Client: My target is the ribonuclease VapC from Cyanophyceae: MKALFDTNILVSAMIEAHPNHAISLPWIQRVRNKSISGYISTHSIAELYAVITRLPLPKPLSTQQVHDIIINNLESFHTVDLESADYLQVLKNVTHLNITGGGIYDAIIAQTAIKANVDILLTFNSKHFIRLGKHIAQLVKDPSVWKDIN

The starting design is a 69-residue minibinder: MEFESEEDRDRKAEEFIRAMEEGRSEEVLKRLSREERERLGEAVREYKERRGVRPFIPVSVLAAIQLLL

How does it sit?

Consultant: Every structure and binding effect here is a computed estimate, plausible but unmeasured. A binder loop lays F56 against target A13, M14, L25, I28, R32 and N73, while its neighbours R54, P55 and I57 make backbone hydrogen bonds to target R32, N72 and N73. In the following helix, V59 and L62 meet a largely nonpolar patch. Elsewhere, binder S25 and E26 hydrogen-bond to target E16.

Client: Call the best design so far the template. If it acquires G23K and P55K as a first step, which way does binding move?

Consultant: Sharply downward, the prediction says. Binder G23 only grazes target E16 and H21, and P55 bonds through its backbone to target N72. With both lysines, no reliable pose emerges. Losing proline's rigidity may loosen the loop, but either change could be responsible.

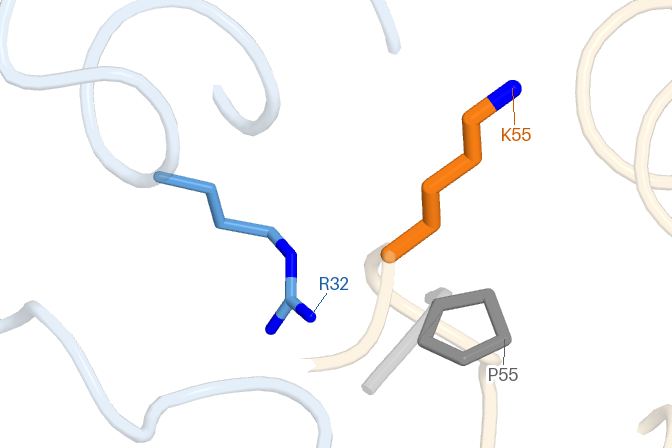
P55K near target R32, overlaid on the earlier pose, with the old side chain gray, the new one orange and the target blue. Dashes in these pictures mark polar contacts in a single prediction; a bond that most other predictions lack is treated as absent in the text.

Client: Does a variant with R24K and L62P retain, exceed or fall short of the template's binding?

Consultant: It is predicted to fall far short. Binder R24 hardly reaches target E16, whereas L62 rests against target L61, Q65 and I69. The variant cannot be placed with confidence. Proline probably disrupts the helix and removes that packing, though its effect isn't isolated.

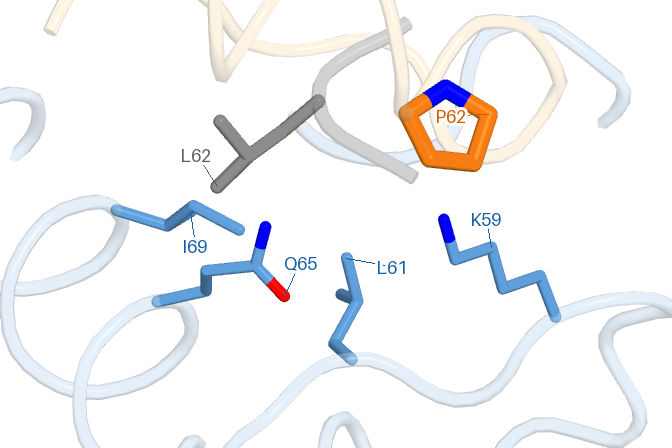
L62P beside target K59, L61, Q65 and I69.

Client: Does combining P55R with Q66F raise binding?

Consultant: It doesn't; predicted binding drops steeply. In the template, P55 bonds to target N72 and Q66 leans on target K59, but the variant has no dependable pose. This step also removes P55, which casts suspicion on that loss without clearing Q66F.

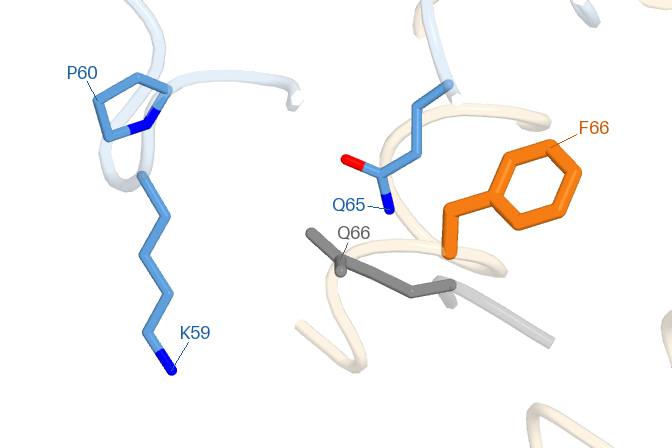
Q66F with target K59, P60 and Q65.

Client: Do I57V and L69R make the binder stick better?

Consultant: Yes, predicted binding improves, and both enter the template. The smaller V57 keeps the backbone bond to target N73 but stops packing against target I69. Binder L69 lies on target D68, I69 and N72; R69 makes no lasting contact, and binder L68 takes over that patch. Binder V59 also loses touch with target I52. Perhaps arginine favors solvent and lets the neighbouring leucine settle in, but neither change can take sole credit.

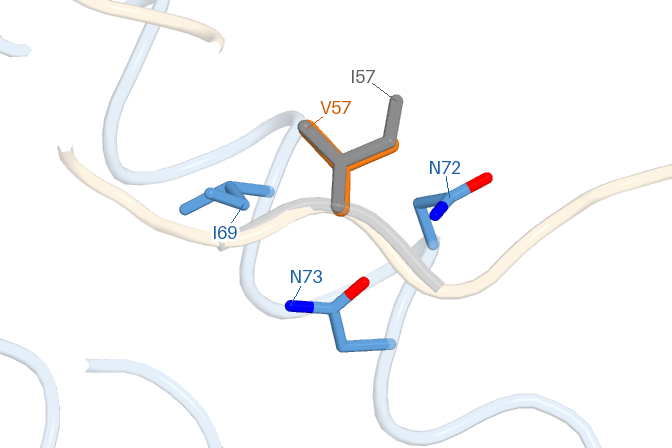
I57V with target I69, N72 and N73.

Client: Would skipping R54K mean missing a better binder?

Consultant: No, it is expected to bind about the same, so the template keeps R54. Lysine preserves the backbone bond to target R32, along with the packing and salt bridge to target E75. Either long, positive side chain seems to serve.

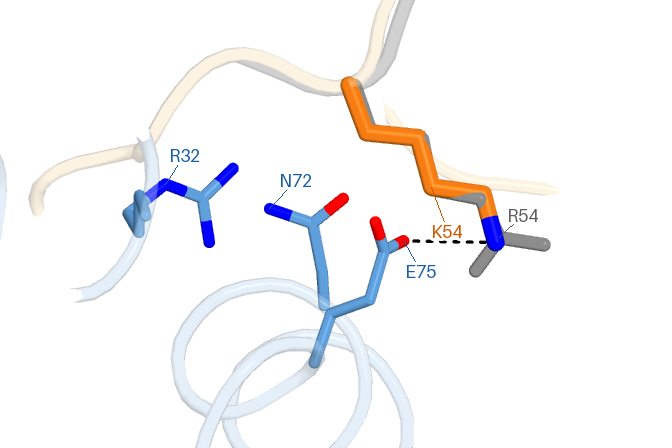
R54K with target R32, N72 and E75.

Client: Gain, loss or no change from V53I?

Consultant: Essentially no change in the prediction, and V53 stays. Neither side chain holds a contact with the target from this loop position, so the extra carbon presumably has nothing to cover.

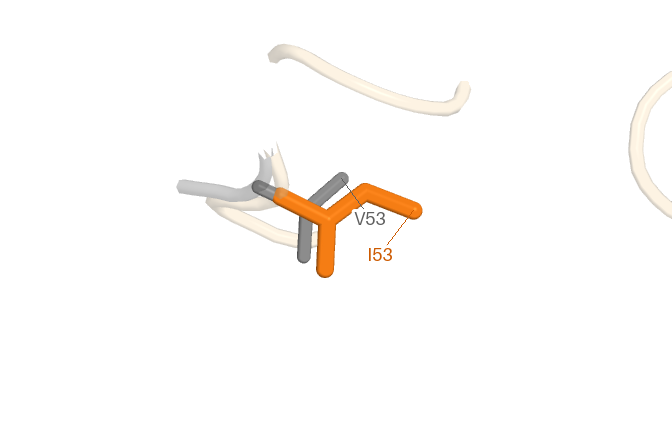
V53I, with no target residue near enough to draw.

Client: Suppose the template takes S25A. Where does binding go?

Consultant: Probably nowhere; it is computed as flat, and S25 stays. Alanine loses the hydroxyl's hydrogen bond to target E16 but keeps the backbone one, while binder V59 picks up target I52 and I69. The hydroxyl may matter little, or that packing may offset its loss.

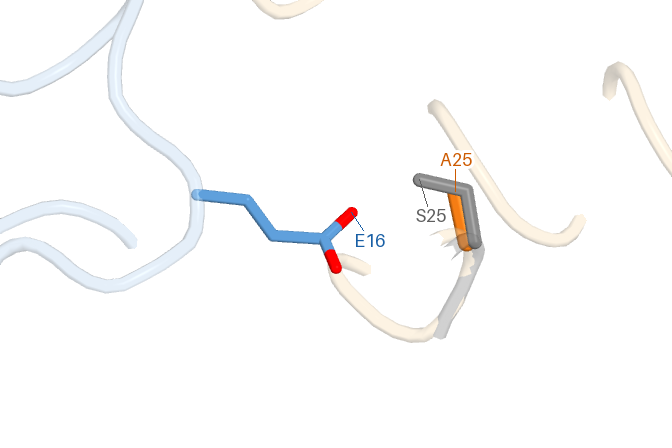
S25A next to target E16.

Client: Does F56L match, beat or trail the template?

Consultant: It trails by a wide predicted margin. Binder F56 fills the site lined by target A13, M14, L25, I28, R32 and N73, and with leucine the binder's placement becomes uncertain. Leucine is also hydrophobic, so the ring's size and flat shape likely matter.

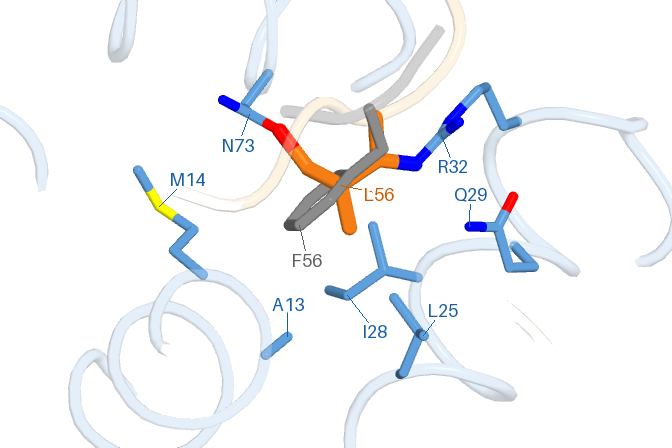
F56L among target A13, M14, L25, I28, R32 and N73.

Client: Tell me whether Q66N raises binding.

Consultant: It does in the prediction, and N66 joins V57 and R69 in the template. Both the old amide and the shorter new one only brush target Q65, so local contacts don't explain the gain. Binder V59 regains the packing on target I69 seen in the starting design, which may point to an indirect effect.

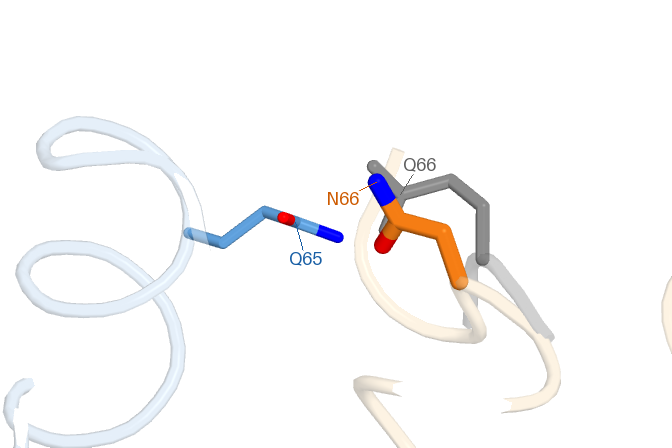
Q66N near target Q65.

Client: Does the binder hold on better with R54M and V59I?

Consultant: No, modelled binding is worse. Binder M54 keeps the backbone bond to target R32 but packs against target N72 instead of E75. Binder I59 keeps its backbone bond and packing with target M14, while exchanging target L55 and I69 for I52 and L57. The cost could come from losing positive charge near target E75, from the bulkier isoleucine, or both.

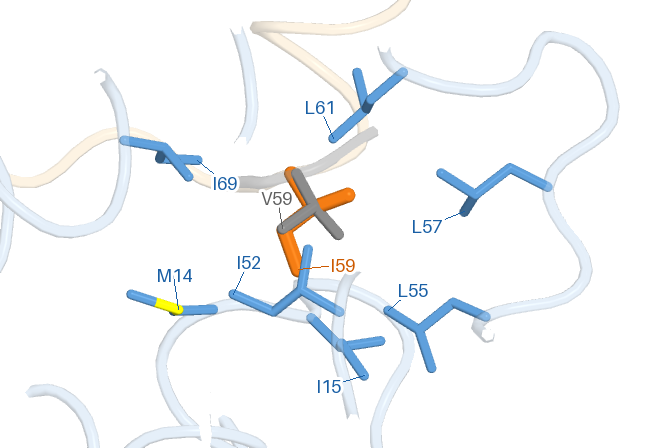
V59I among target M14, I52, L55, L57 and I69.

Client: If I leave out F56Y, do I pass up a better binder?

Consultant: No, its predicted binding declines greatly. Tyrosine touches the same target residues as phenylalanine and adds hydrogen bonds to the backbone of target A13 and M14, so the contacts alone don't explain this. Burying a hydroxyl in a mostly nonpolar site may cost more in lost hydration than those bonds repay.

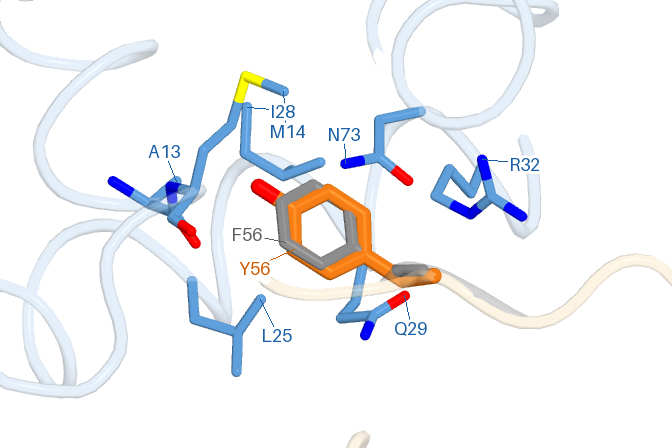
F56Y among target A13, M14, L25, I28, R32 and N73.

Client: Is P58A a gain, a loss or neither?

Consultant: A large predicted loss. Binder P58 only skims target M14, E16 and I69, yet the alanine variant finds no convincing pose. Proline restricts the backbone, so it may hold the shape that presents binder F56 and V59 to the target.

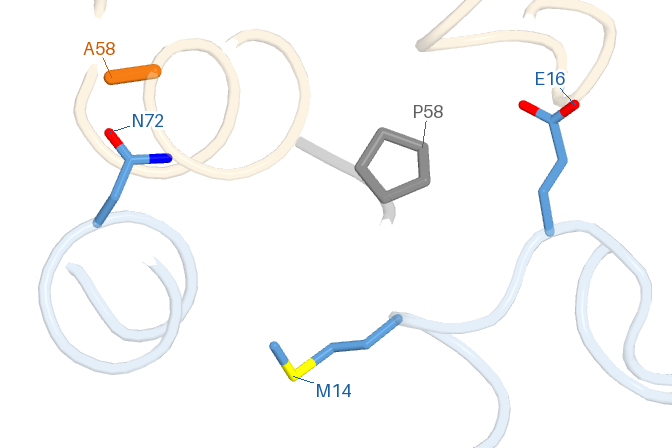
P58A overlaid on the earlier pose, with target M14, E16 and N72.

Client: With R54I and A63Y in the template, which direction would binding take?

Consultant: Downward, by the prediction. Binder I54 still bonds to target R32 and touches E75, but carries no charge. Where A63 scarcely reaches the target, Y63 lies against target L57, P58, K59 and L61 and hydrogen-bonds to the K59 backbone. Meanwhile binder V59 loses target I69. The ring may nudge the helix out of place, or the missing charge may be responsible.

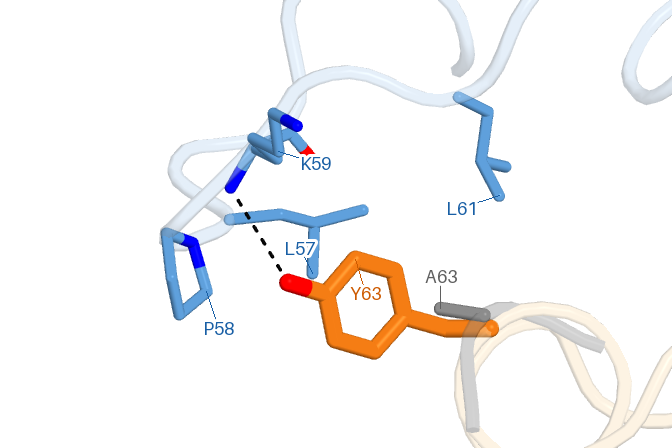
A63Y with target L57, P58, K59 and L61.

Client: Does P55S keep the template's binding, surpass it or fall below it?

Consultant: It is computed to fall far below. Serine keeps the backbone bond to target N72, so no lost contact accounts for it. With this position changed alone, the likely explanation is that proline's stiffness holds the loop ready to bind.

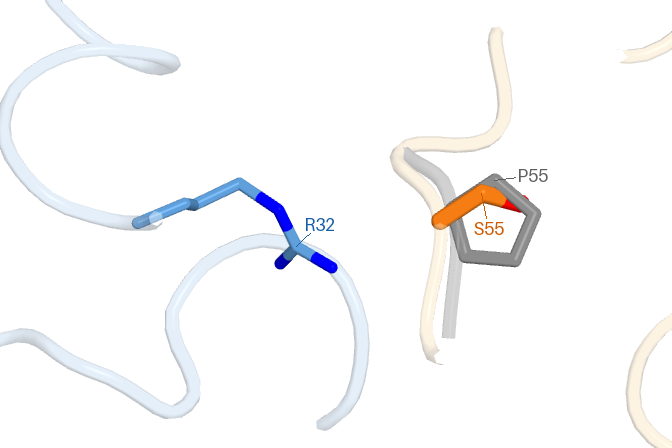
P55S near target R32.

Client: Do R24Y and F56Q together increase binding?

Consultant: They don't; expected binding is much lower. Binder R24 is only marginally in touch with target E16, while F56 occupies the nonpolar site, and the variant has no trustworthy pose. Polar glutamine replacing the ring is the likelier cause, given the other F56 variants, but R24Y isn't tested alone.

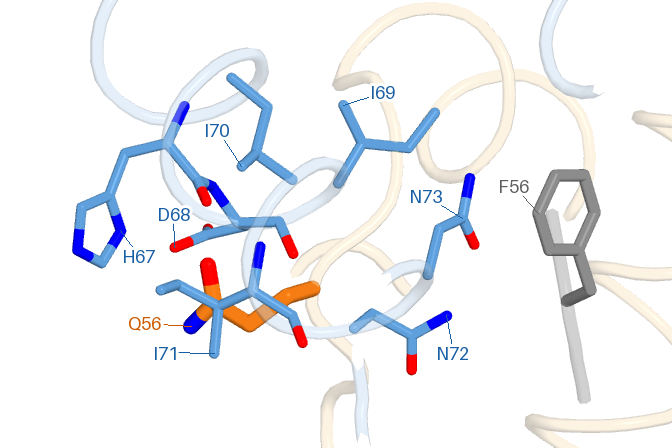
F56Q overlaid on the earlier pose, with target residues H67 through N73.

Client: Would R54K with P58F give a tighter grip?

Consultant: No, a far weaker one is predicted. The template's R54 engages target R32 and E75, and its P58 lightly touches target M14, E16 and I69; how the variant sits is unresolved. Since R54K alone is about neutral on the previous template and P58A is very costly, losing the proline is the probable cause.

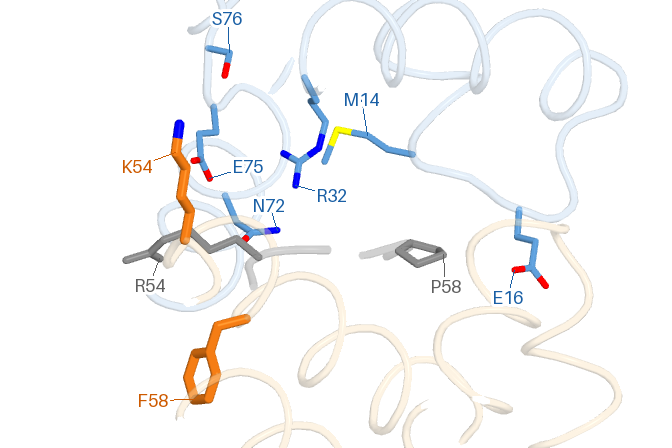
R54K and P58F overlaid on the earlier pose, with target M14, E16, R32, N72 and E75.

Client: Would omitting the pair A19H and S25R cost me a better binder?

Consultant: No, modelled binding falls heavily. Binder A19 just reaches target E16 and S25 hydrogen-bonds to it, but the variant yields no clear pose. Although arginine could pair with glutamate, two larger side chains may crowd this spot. Their effects can't be separated.

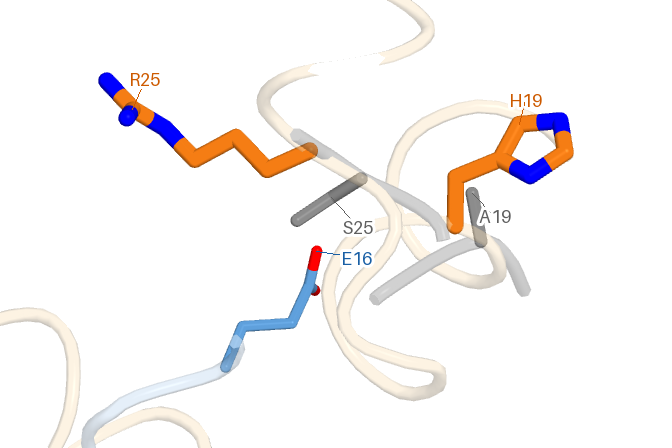
S25R and A19H overlaid on the earlier pose, with target E16.

Client: Which design comes out best overall?

Consultant: The template carrying I57V, Q66N and L69R: MEFESEEDRDRKAEEFIRAMEEGRSEEVLKRLSREERERLGEAVREYKERRGVRPFVPVSVLAAINLLR

It is predicted to bind far better than the start, with a confidently modelled interface.

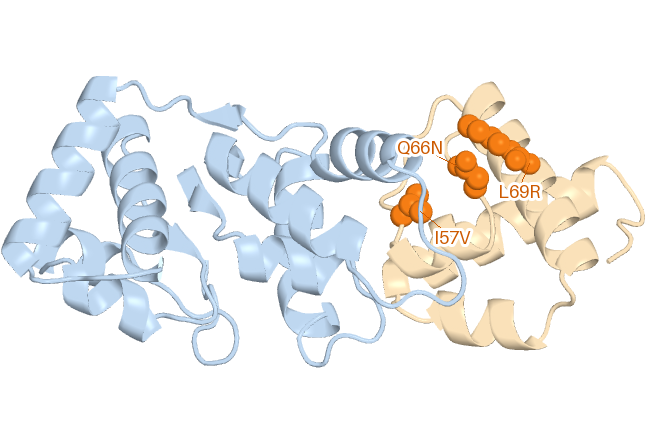
The final complex, with the target pale blue, the binder pale orange and the side chains changed by I57V, Q66N and L69R as orange spheres.

Client: So what does this target want from a binder?

Consultant: The predictions favor phenylalanine at binder position 56, in the site around target M14, L25 and I28, with prolines at 55 and 58 that probably brace the loop for its backbone bonds. They favor nonpolar V59, L62 and L68 around target I69, and a long positive residue at 54 beside target E75. Serine or alanine suits binder position 25, facing target E16. V57 with R69 is favored as a pair, and N66 over glutamine, perhaps indirectly.

They argue against leucine or tyrosine at binder position 56 and against replacing either proline. Less certainly, because those changes come in pairs, they disfavor proline at 62, an uncharged residue at 54, and added bulk at 59, at 63 or facing target E16. Extra contacts alone do not ensure better predicted binding.